The target is an SDR family NAD(P)-dependent oxidoreductase from Bacteroidota.

Target sequence: MMLPHLLAKESAAVVNVSSIAVYGSHRFLPTYGATKAALHSYTTALRQTYEEKKNLQIYEVYPPLVNTEFSAEIGGAAGIPASEVADELLVGLENNLFDIPVGDSKIYANAIGEAMSKLAHA

Starting binder sequence: QYEAALEADIEIAEIFARKLLRRSGRPSRYRIIIPPFGGDRRRRRPIEFPAPPPPPTRTIVVIV

The two are predicted to dock like this:
Amino acid sequence: MMLPHLLAKESAAVVNVSSIAVYGSHRFLPTYGATKAALHSYTTALRQTYEEKKNLQIYEVYPPLVNTEFSAEIGGAAGIPASEVADELLVGLENNLFDIPVGDSKIYANAIGEAMSKLAHA
Amino acid sequence: QYEAALEADIEIAEIFARKLLRRSGRPSRYRIIIPPFGGDRRRRRPIEFPAPPPPPTRTIVVIV
């Protein structure tokens, strides 16, 4: 529903709040993990569909475990503050970094990037 | 569980929006919208951070 509104704007951005769960770290939250996998797939499709649309930027942030009421039962006290994720998202937005893994998500993002580089040079 | 997990993501989005608007100064050049999540029956309205007139330079939608 919102996409037609954004396409009509002179300048627009979509920020998809994904999750470390898209890397498979979601065994306690299967529904949540499934939803975030779907959002990630949607983000990929959106980027491919509108890659030539210069007035639309598409960002994806990948938070790790975040200290919240929900996460307390599964060790959320060890999670990072939500403000830390917001700060890194701001840095990404300001620097045109469209994929923003935060905290432990960087471990998975780095491993995937290394694997993709090896495939490209094989 | 599912809805509680999304609470953290909404908090991230709201903190991001407030930080961005603070950095942009007044009047803000941004309109920021956090639409209701599909299937979330507890929240049916988008969270909006209205832009002052004149029109914003950039519209940002944060999807949780």

All structures and binding effects here come from computation, not measurement.

## Mutant 1

The binder's mutations are alanine 4 to valine, phenylalanine 37 to isoleucine, arginine 58 to alanine and valine 61 to isoleucine. In its last strand, Arg58 hydrogen-bonds to target Gln57 and Tyr59, while Val61 pairs backbones with target Ala13 and Val15. Can this mutant out-bind the starting design?

No, it is predicted to fall short. The binder shifts, and its Ala58 pairs with target Val17. The strand seems to slip out of register, perhaps for want of the arginine's anchoring bonds.

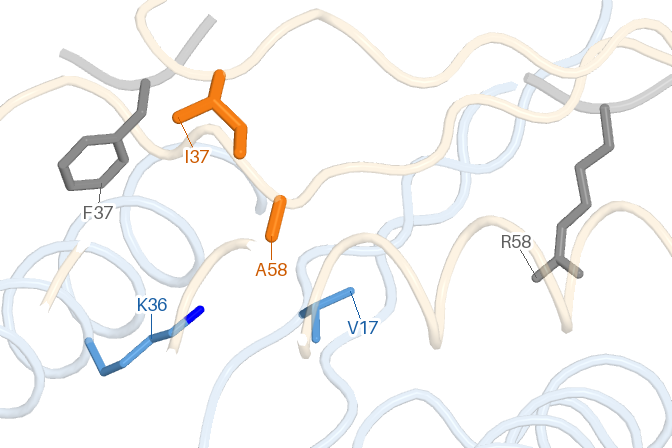
Arginine 58 to alanine and phenylalanine 37 to isoleucine, with the old binder overlaid on the new pose: old side chains gray, new ones orange, target Val17 and Lys36 blue. In every panel, a dashed line is a polar contact in that particular model; the text follows the consensus of the predictions, so the two can differ.

## Mutant 2

This mutant changes proline 35 to arginine, threonine 57 to lysine, threonine 59 to histidine and valine 61 to leucine. The first two only graze the target; the others rest against its Leu6. Is this a weaker or stronger partner?

Apparently neither, in the model. Binder His59 reaches target Met1 and Lys9, and Leu61 stays on target Leu6. Both preserve the backbone pairing, which may explain the tolerance.

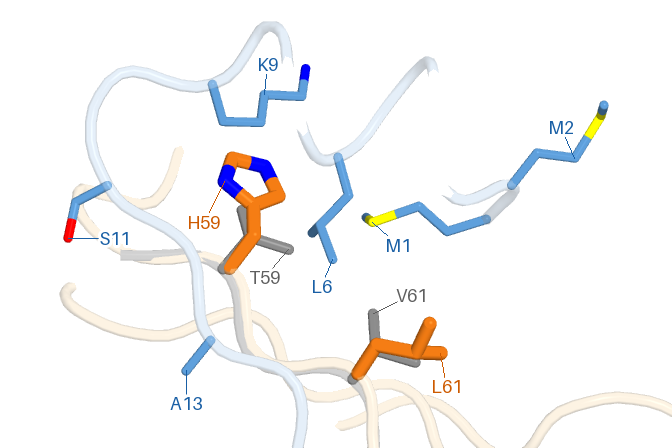
Threonine 59 to histidine and valine 61 to leucine, with target Met1, Leu6 and Lys9.

## Mutant 3

The binder's helix takes glutamate 7 to methionine, aspartate 9 to arginine, glutamate 11 to glycine and lysine 19 to glutamate. Its Asp9 and Lys19 form salt bridges with target Lys36 and Asp87, respectively. True or false: these mutations would favor binding.

False; they are predicted to disfavor it greatly. Binder Arg9 puts a positive charge beside target Lys36, both bridges vanish and the pose shifts. The charge reversals are likely culprits, though glycine may also loosen the helix.

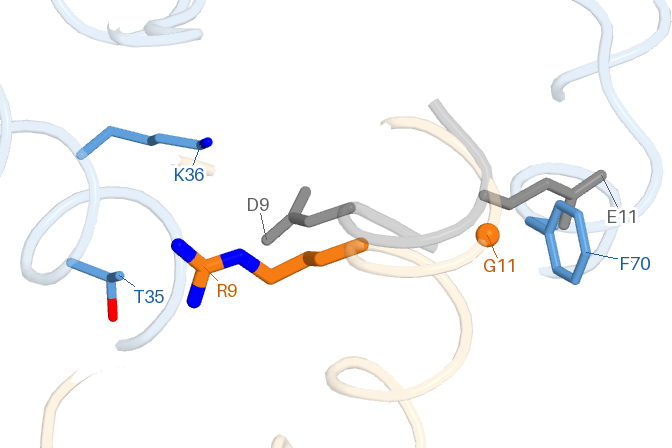
Aspartate 9 to arginine and glutamate 11 to glycine, old binder overlaid on the new pose, with target Thr35, Lys36 and Phe70.

## Mutant 4

Next come glutamate 11 to aspartate, isoleucine 12 to valine, isoleucine 15 to threonine and phenylalanine 16 to tyrosine. The original residues lie along the target helix that carries Ala82 through Leu93. What does this do to affinity?

Nothing meaningful; predicted affinity holds steady. Binder Val12 touches target Val66, Ala82 and Val85, and Tyr16 still covers target Ala86, Leu89 and Leu90. Similar shapes probably preserve the fit.

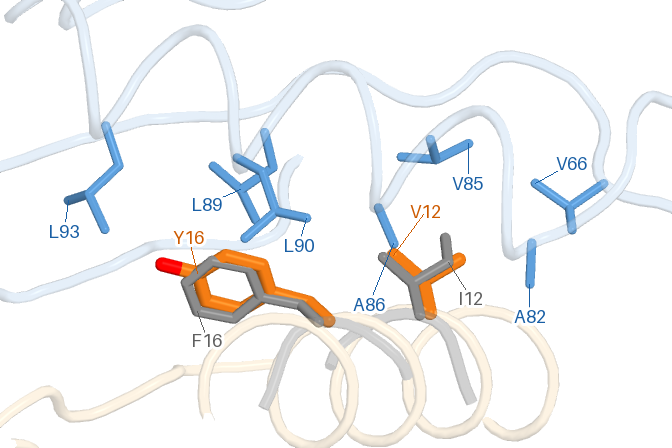
Phenylalanine 16 to tyrosine and isoleucine 12 to valine, with target Val66, Val85, Leu89 and Leu90.

## Mutant 5

Consider glutamine 1 to serine, glycine 38 to alanine, threonine 59 to histidine and valine 61 to aspartate. Binder Gln1 touches target Leu29, and Val61 sits against target Met2 and Leu6. Can this mutant out-bind the starting design?

No, it falls short in the prediction. Binder Ser1 hydrogen-bonds to target Glu73, but the pose moves and positions 59 and 61 lose their hold. Since histidine is tolerated in mutant 2, suspicion falls on placing aspartate's charge against a hydrophobic patch.

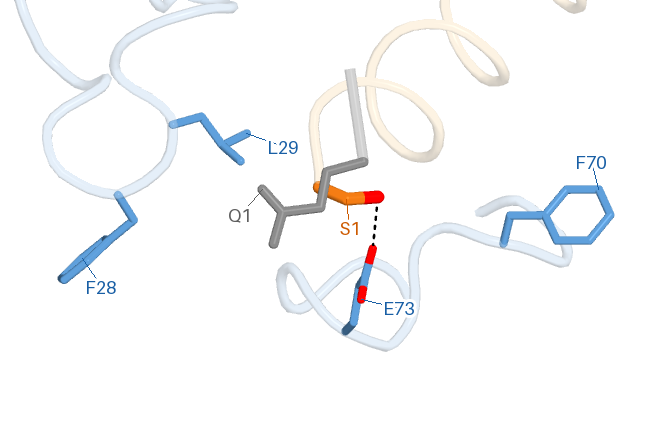
Glutamine 1 to serine, with target Leu29 and Glu73.

## Mutant 6

The mutations are leucine 6 to tyrosine, aspartate 9 to proline, isoleucine 15 to lysine and isoleucine 60 to methionine. Binder Leu6 and Asp9 touch target Tyr32, Ile15 meets the target helix around Ser83, and Ile60 touches target Ala13. Is this a weaker or stronger partner?

Far weaker, it appears from the model, which cannot place the binder reliably. Proline plausibly disrupts the helix while removing the salt bridge to target Lys36.

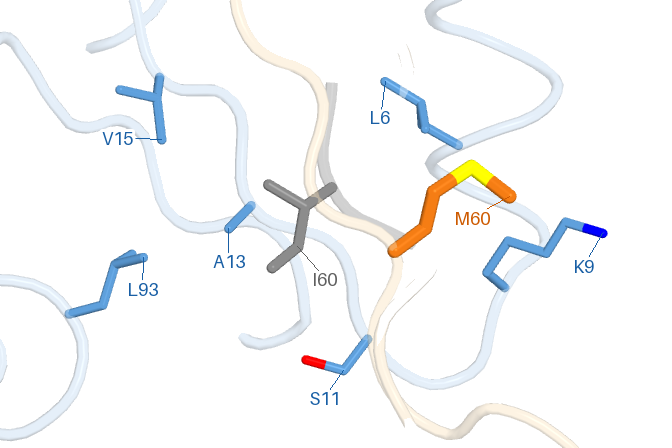
Isoleucine 60 to methionine, with target Ala13, Val15 and Leu93.

## Mutant 7

Take aspartate 9 to tryptophan, threonine 59 to valine, valine 61 to phenylalanine and valine 62 to tyrosine. Binder Asp9 bonds to target Tyr32 and Lys36, while the strand residues cover target Met2, Leu6 and Val15. True or false: this set would favor binding.

False; it is expected to disfavor binding severely. No dependable pose emerges. Three new aromatic side chains may be too bulky for sites that held small ones.

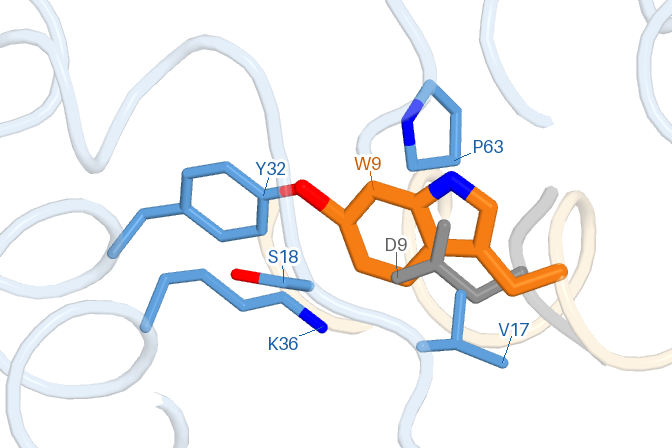
Aspartate 9 to tryptophan, with target Val17, Tyr32 and Lys36.

## Mutant 8

This mutant combines aspartate 9 to valine, phenylalanine 16 to serine, arginine 23 to leucine and arginine 58 to lysine. Binder Asp9 and Arg23 bridge to target Lys36 and Glu94, and Phe16 covers target Ala86, Leu89, Leu90 and Leu93. What happens to affinity?

Predicted affinity drops. Binder Val9 still touches target Val17 and Tyr32, but both bridges are gone, and Ser16 reaches only target Ala86. Lost polar bonds and uncovered leucines could both contribute.

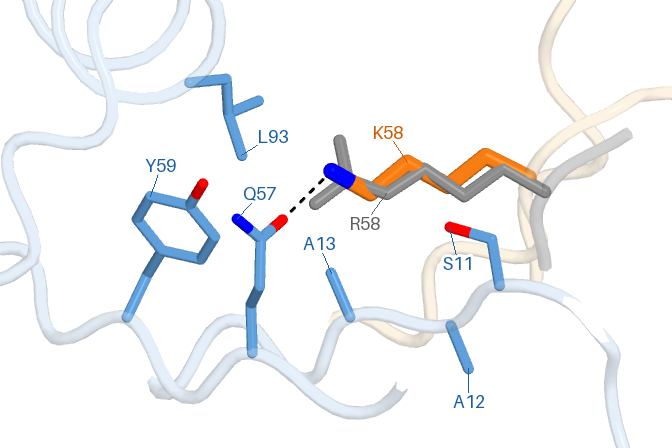
Arginine 58 to lysine, with target Ser11, Ala12 and Gln57.

## Mutant 9

Now take glutamate 7 to aspartate, isoleucine 15 to valine, arginine 23 to asparagine and arginine 58 to lysine. Binder Glu7 has no lasting contact, Ile15 touches target Ala82, Ser83 and Ala86, and the arginines bond to target Glu94, Gln57 and Tyr59. Can this mutant out-bind the starting design?

Yes, it is predicted to, and all four mutations carry forward into the best design so far. Binder Asp7 meets target Phe70, Val15 keeps target Ser83 and Ala86, and Lys58 adds target Ala12 while still bonding to Gln57. Small packing gains may outweigh the lost bridge to target Glu94, but no single mutation can be credited.

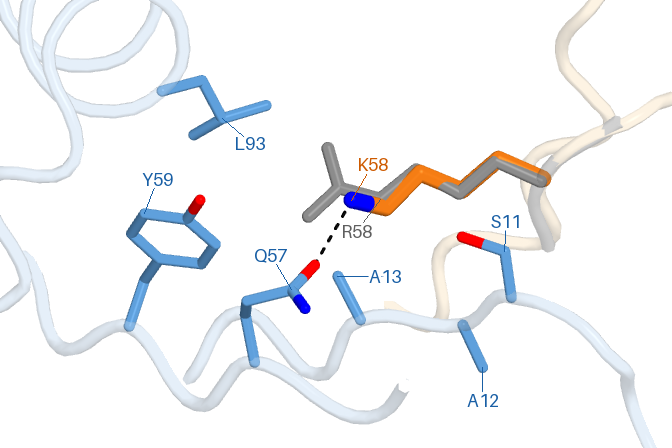
Arginine 58 to lysine, with target Ala12, Gln57 and Tyr59.

## Mutant 10

That design receives glutamine 1 to tyrosine, alanine 5 to isoleucine, isoleucine 12 to methionine and lysine 58 to serine. Binder Ala5 faces target Tyr32, Ile12 nestles among target Pro63, Val66, Ala82 and Val85, and Lys58 bonds to target Gln57. Is this a weaker or stronger partner?

Much weaker, the prediction suggests, with no trustworthy pose to inspect. Larger or longer side chains may crowd the helix's contact face, and serine may be too short to anchor the strand.

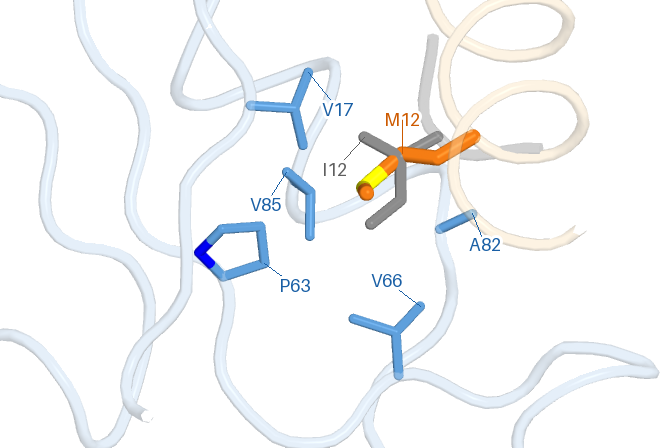
Isoleucine 12 to methionine, with target Pro63, Val66, Ala82 and Val85.

## Mutant 11

The mutations are alanine 8 to threonine, isoleucine 33 to threonine, glycine 38 to alanine and threonine 59 to histidine. Binder Ala8 only brushes the target loop around Thr68, while Ile33 and Thr59 touch target Met2 and Leu6, respectively. True or false: relative to the best design so far, these would favor binding.

True, as modelled, and all four are kept. Binder Thr8 fits against target Val66 and hydrogen-bonds to target Thr68, His59 adds target Lys9, and Thr33 largely releases target Met2. Threonine's methyl and hydroxyl at position 8 plausibly suit this partly polar loop, though that mutation is not tested alone.

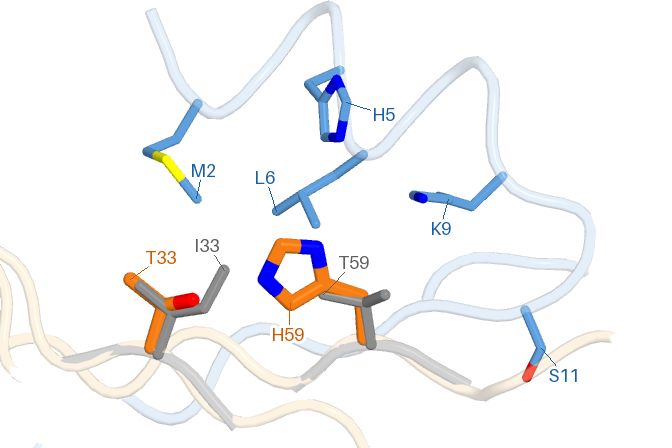
Threonine 59 to histidine and isoleucine 33 to threonine, with target Met2, Leu6 and Lys9.

## Mutant 12

The updated design takes glutamine 1 to serine, valine 15 to arginine, asparagine 23 to glutamine and isoleucine 63 to threonine. Binder Gln1 bonds to target Glu73, Val15 lies against target Ala82, Ser83 and Ala86, and Ile63 touches target Asn16 and Leu39. What does this do to affinity?

Nothing meaningful is predicted. Binder Ser1 still bonds to target Glu73, and Arg15 retains target Ala82 and Ser83. Binder Thr63 keeps its backbone pairing and trades target Leu39 for a hydrogen bond to Asn16, perhaps an even exchange.

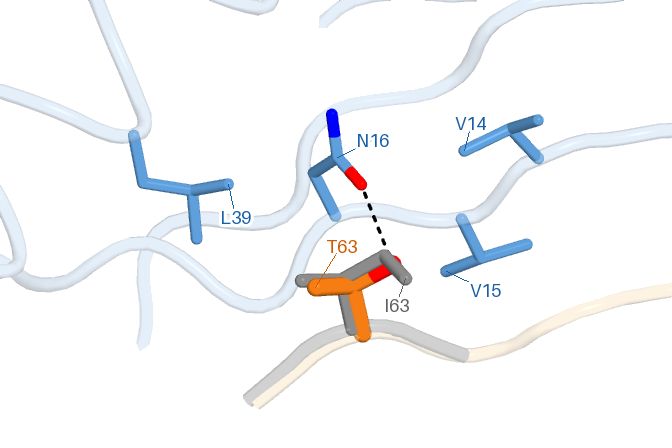
Isoleucine 63 to threonine, with target Val15, Asn16 and Leu39.

## Mutant 13

Consider aspartate 7 to isoleucine, threonine 8 to alanine, leucine 20 to glutamine and valine 61 to tryptophan. In order, the old residues touch target Phe70, Thr68, Leu90 and Leu6. Can this mutant out-bind the best design so far?

No, it is computed to fall far short. Binder Trp61 preserves the strand contacts, but Ala8 cannot bond to target Thr68, Gln20 only skims target Leu90, and binder Lys19 stops packing against target Asp87 and Leu90. The damage appears to lie mainly along the helix.

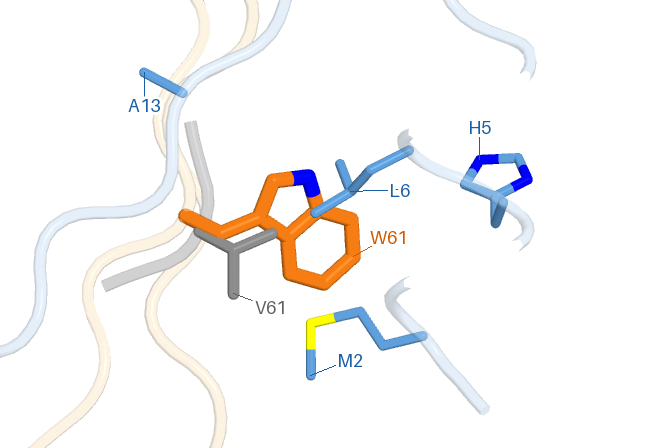
Valine 61 to tryptophan, with target Met2, Leu6 and Ala13.

## Mutant 14

Here the mutations are asparagine 23 to arginine, proline 54 to arginine, lysine 58 to arginine and histidine 59 to threonine. Binder Asn23 grazes target Leu90, Pro54 has no steady partner, and Lys58 and His59 reach target Ala12 and Lys9, respectively. Is this a weaker or stronger partner?

Apparently neither, by prediction. Binder Arg23 regains its bridge to target Glu94, Arg58 bonds to target Tyr59 again, and Thr59 maintains the pairing. Three starting residues return without net cost, suggesting that these positions allow some choice.

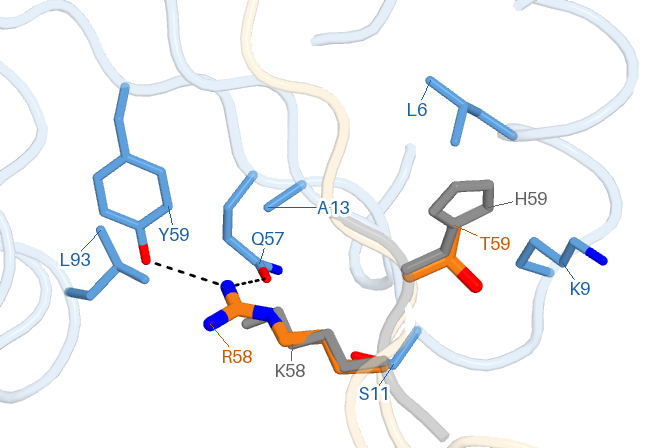
Histidine 59 to threonine and lysine 58 to arginine, with target Lys9, Gln57 and Tyr59.

## Mutant 15

Take glutamine 1 to serine, aspartate 7 to glutamate, lysine 58 to arginine and histidine 59 to threonine. The old residues contact target Glu73, Phe70, Gln57 and Leu6, respectively. True or false: this set would favor binding over the best design so far.

False; predicted binding is essentially unaffected. Each replacement keeps the partner just named, which probably explains the tie. With binder His59 again dispensable, Thr8 becomes a likelier source of mutant 11's gain.

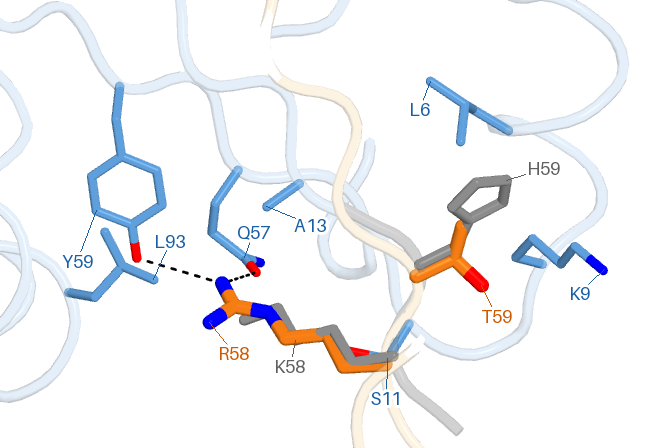
Histidine 59 to threonine and lysine 58 to arginine, with target Leu6, Ser11 and Gln57.

## Mutant 16

This mutant has alanine 4 to leucine, phenylalanine 16 to asparagine, valine 62 to alanine and isoleucine 63 to methionine. Binder Ala4 touches target Glu73, Phe16 covers the target's leucine cluster, and Val62 and Ile63 lie along target Val15 to Val17. What does this do to affinity?

It lowers predicted affinity sharply, leaving the pose uncertain. Removing hydrophobic bulk at binder positions 16 and 62 may undermine helix and strand together.

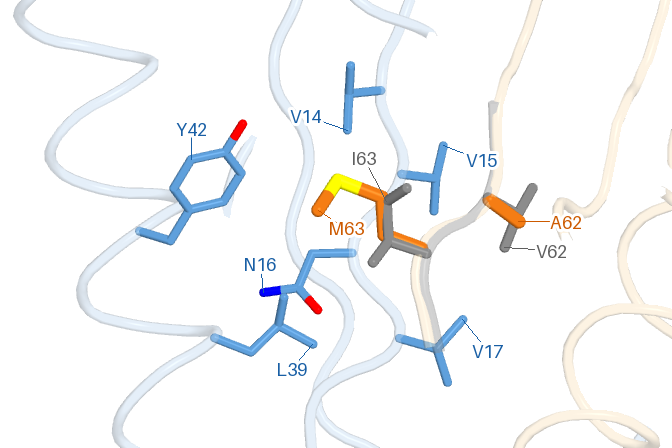
Isoleucine 63 to methionine and valine 62 to alanine, with target Val15, Asn16, Val17 and Leu39.

## Mutant 17

Next come threonine 8 to isoleucine, aspartate 9 to alanine, lysine 58 to arginine and histidine 59 to serine. Binder Thr8 bonds to target Thr68, Asp9 to target Tyr32 and Lys36, and His59 leans on target Leu6 and Lys9. Can this mutant out-bind the best design so far?

No, the model has it falling short. Binder Ile8 spreads onto target Phe70 and Ser71, but Ala9 retains only target Val17, and Ser59 only its backbone bonds. Extra packing apparently cannot replace the lost polar bonds.

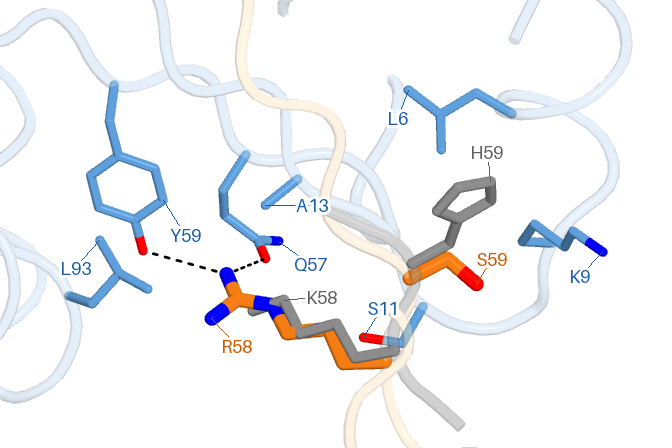
Histidine 59 to serine and lysine 58 to arginine, with target Leu6, Lys9 and Gln57.

## Mutant 18

The mutations are phenylalanine 16 to tryptophan, asparagine 23 to leucine, arginine 31 to leucine and valine 64 to lysine. Binder Phe16 occupies the target's leucine cluster, Arg31 sits near the like charge of target Lys9, and Val64 touches target Val17. Is this a weaker or stronger partner?

Far weaker, it appears in the computation, and no reliable pose results. Tryptophan may overfill the cluster, and lysine may suit target Val17 poorly, outweighing any relief from charge repulsion.

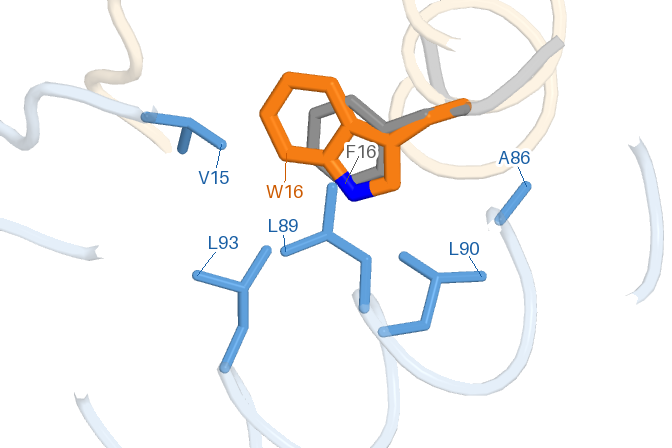
Phenylalanine 16 to tryptophan, with target Ala86, Leu89, Leu90 and Leu93.

## What the target wants

The best design overall is mutant 11, which includes the mutations of mutant 9: QYEAALDTDIEIAEVFARKLLRNSGRPSRYRITIPPFAGDRRRRRPIEFPAPPPPPTKHIVVIV

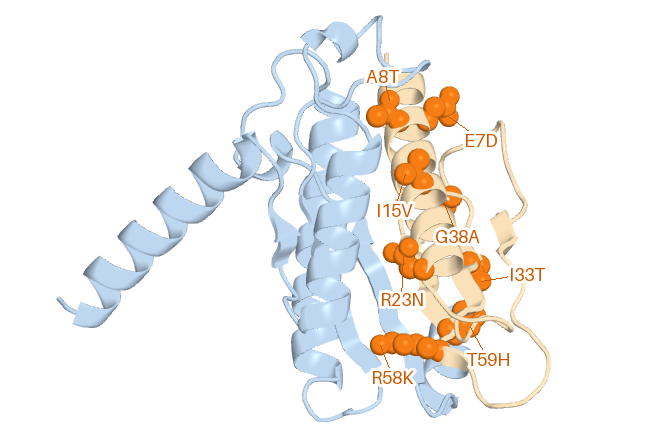
The final complex, target pale blue and binder pale orange, with side chains that differ from the start as orange spheres.

The predictions favor a binder that grips with both a helix and a strand, although grouped mutations make each positional preference an inference.

On the helix, they favor Thr8 for hydrogen bonding to target Thr68, Asp9 for target Tyr32 and Lys36, and Lys19 for target Asp87. They also favor a branched hydrophobic residue at position 12, phenylalanine or tyrosine at 16 over the target's leucines, and leucine at 20.

On the strand, they favor unbroken backbone pairing from binder positions 59, 61 and 63 to target Ser11, Ala13, Val15 and Val17, with lysine or arginine at binder position 58 and valine or leucine at 61. Binder positions 1, 15 and 23 allow variety.

The predictions argue against replacing binder Asp9, since every mutant doing so fares worse. They likewise discourage reversing the helix's salt-bridge charges, putting a small polar residue or tryptophan at position 16, and placing an acidic or bulky aromatic side chain at 61.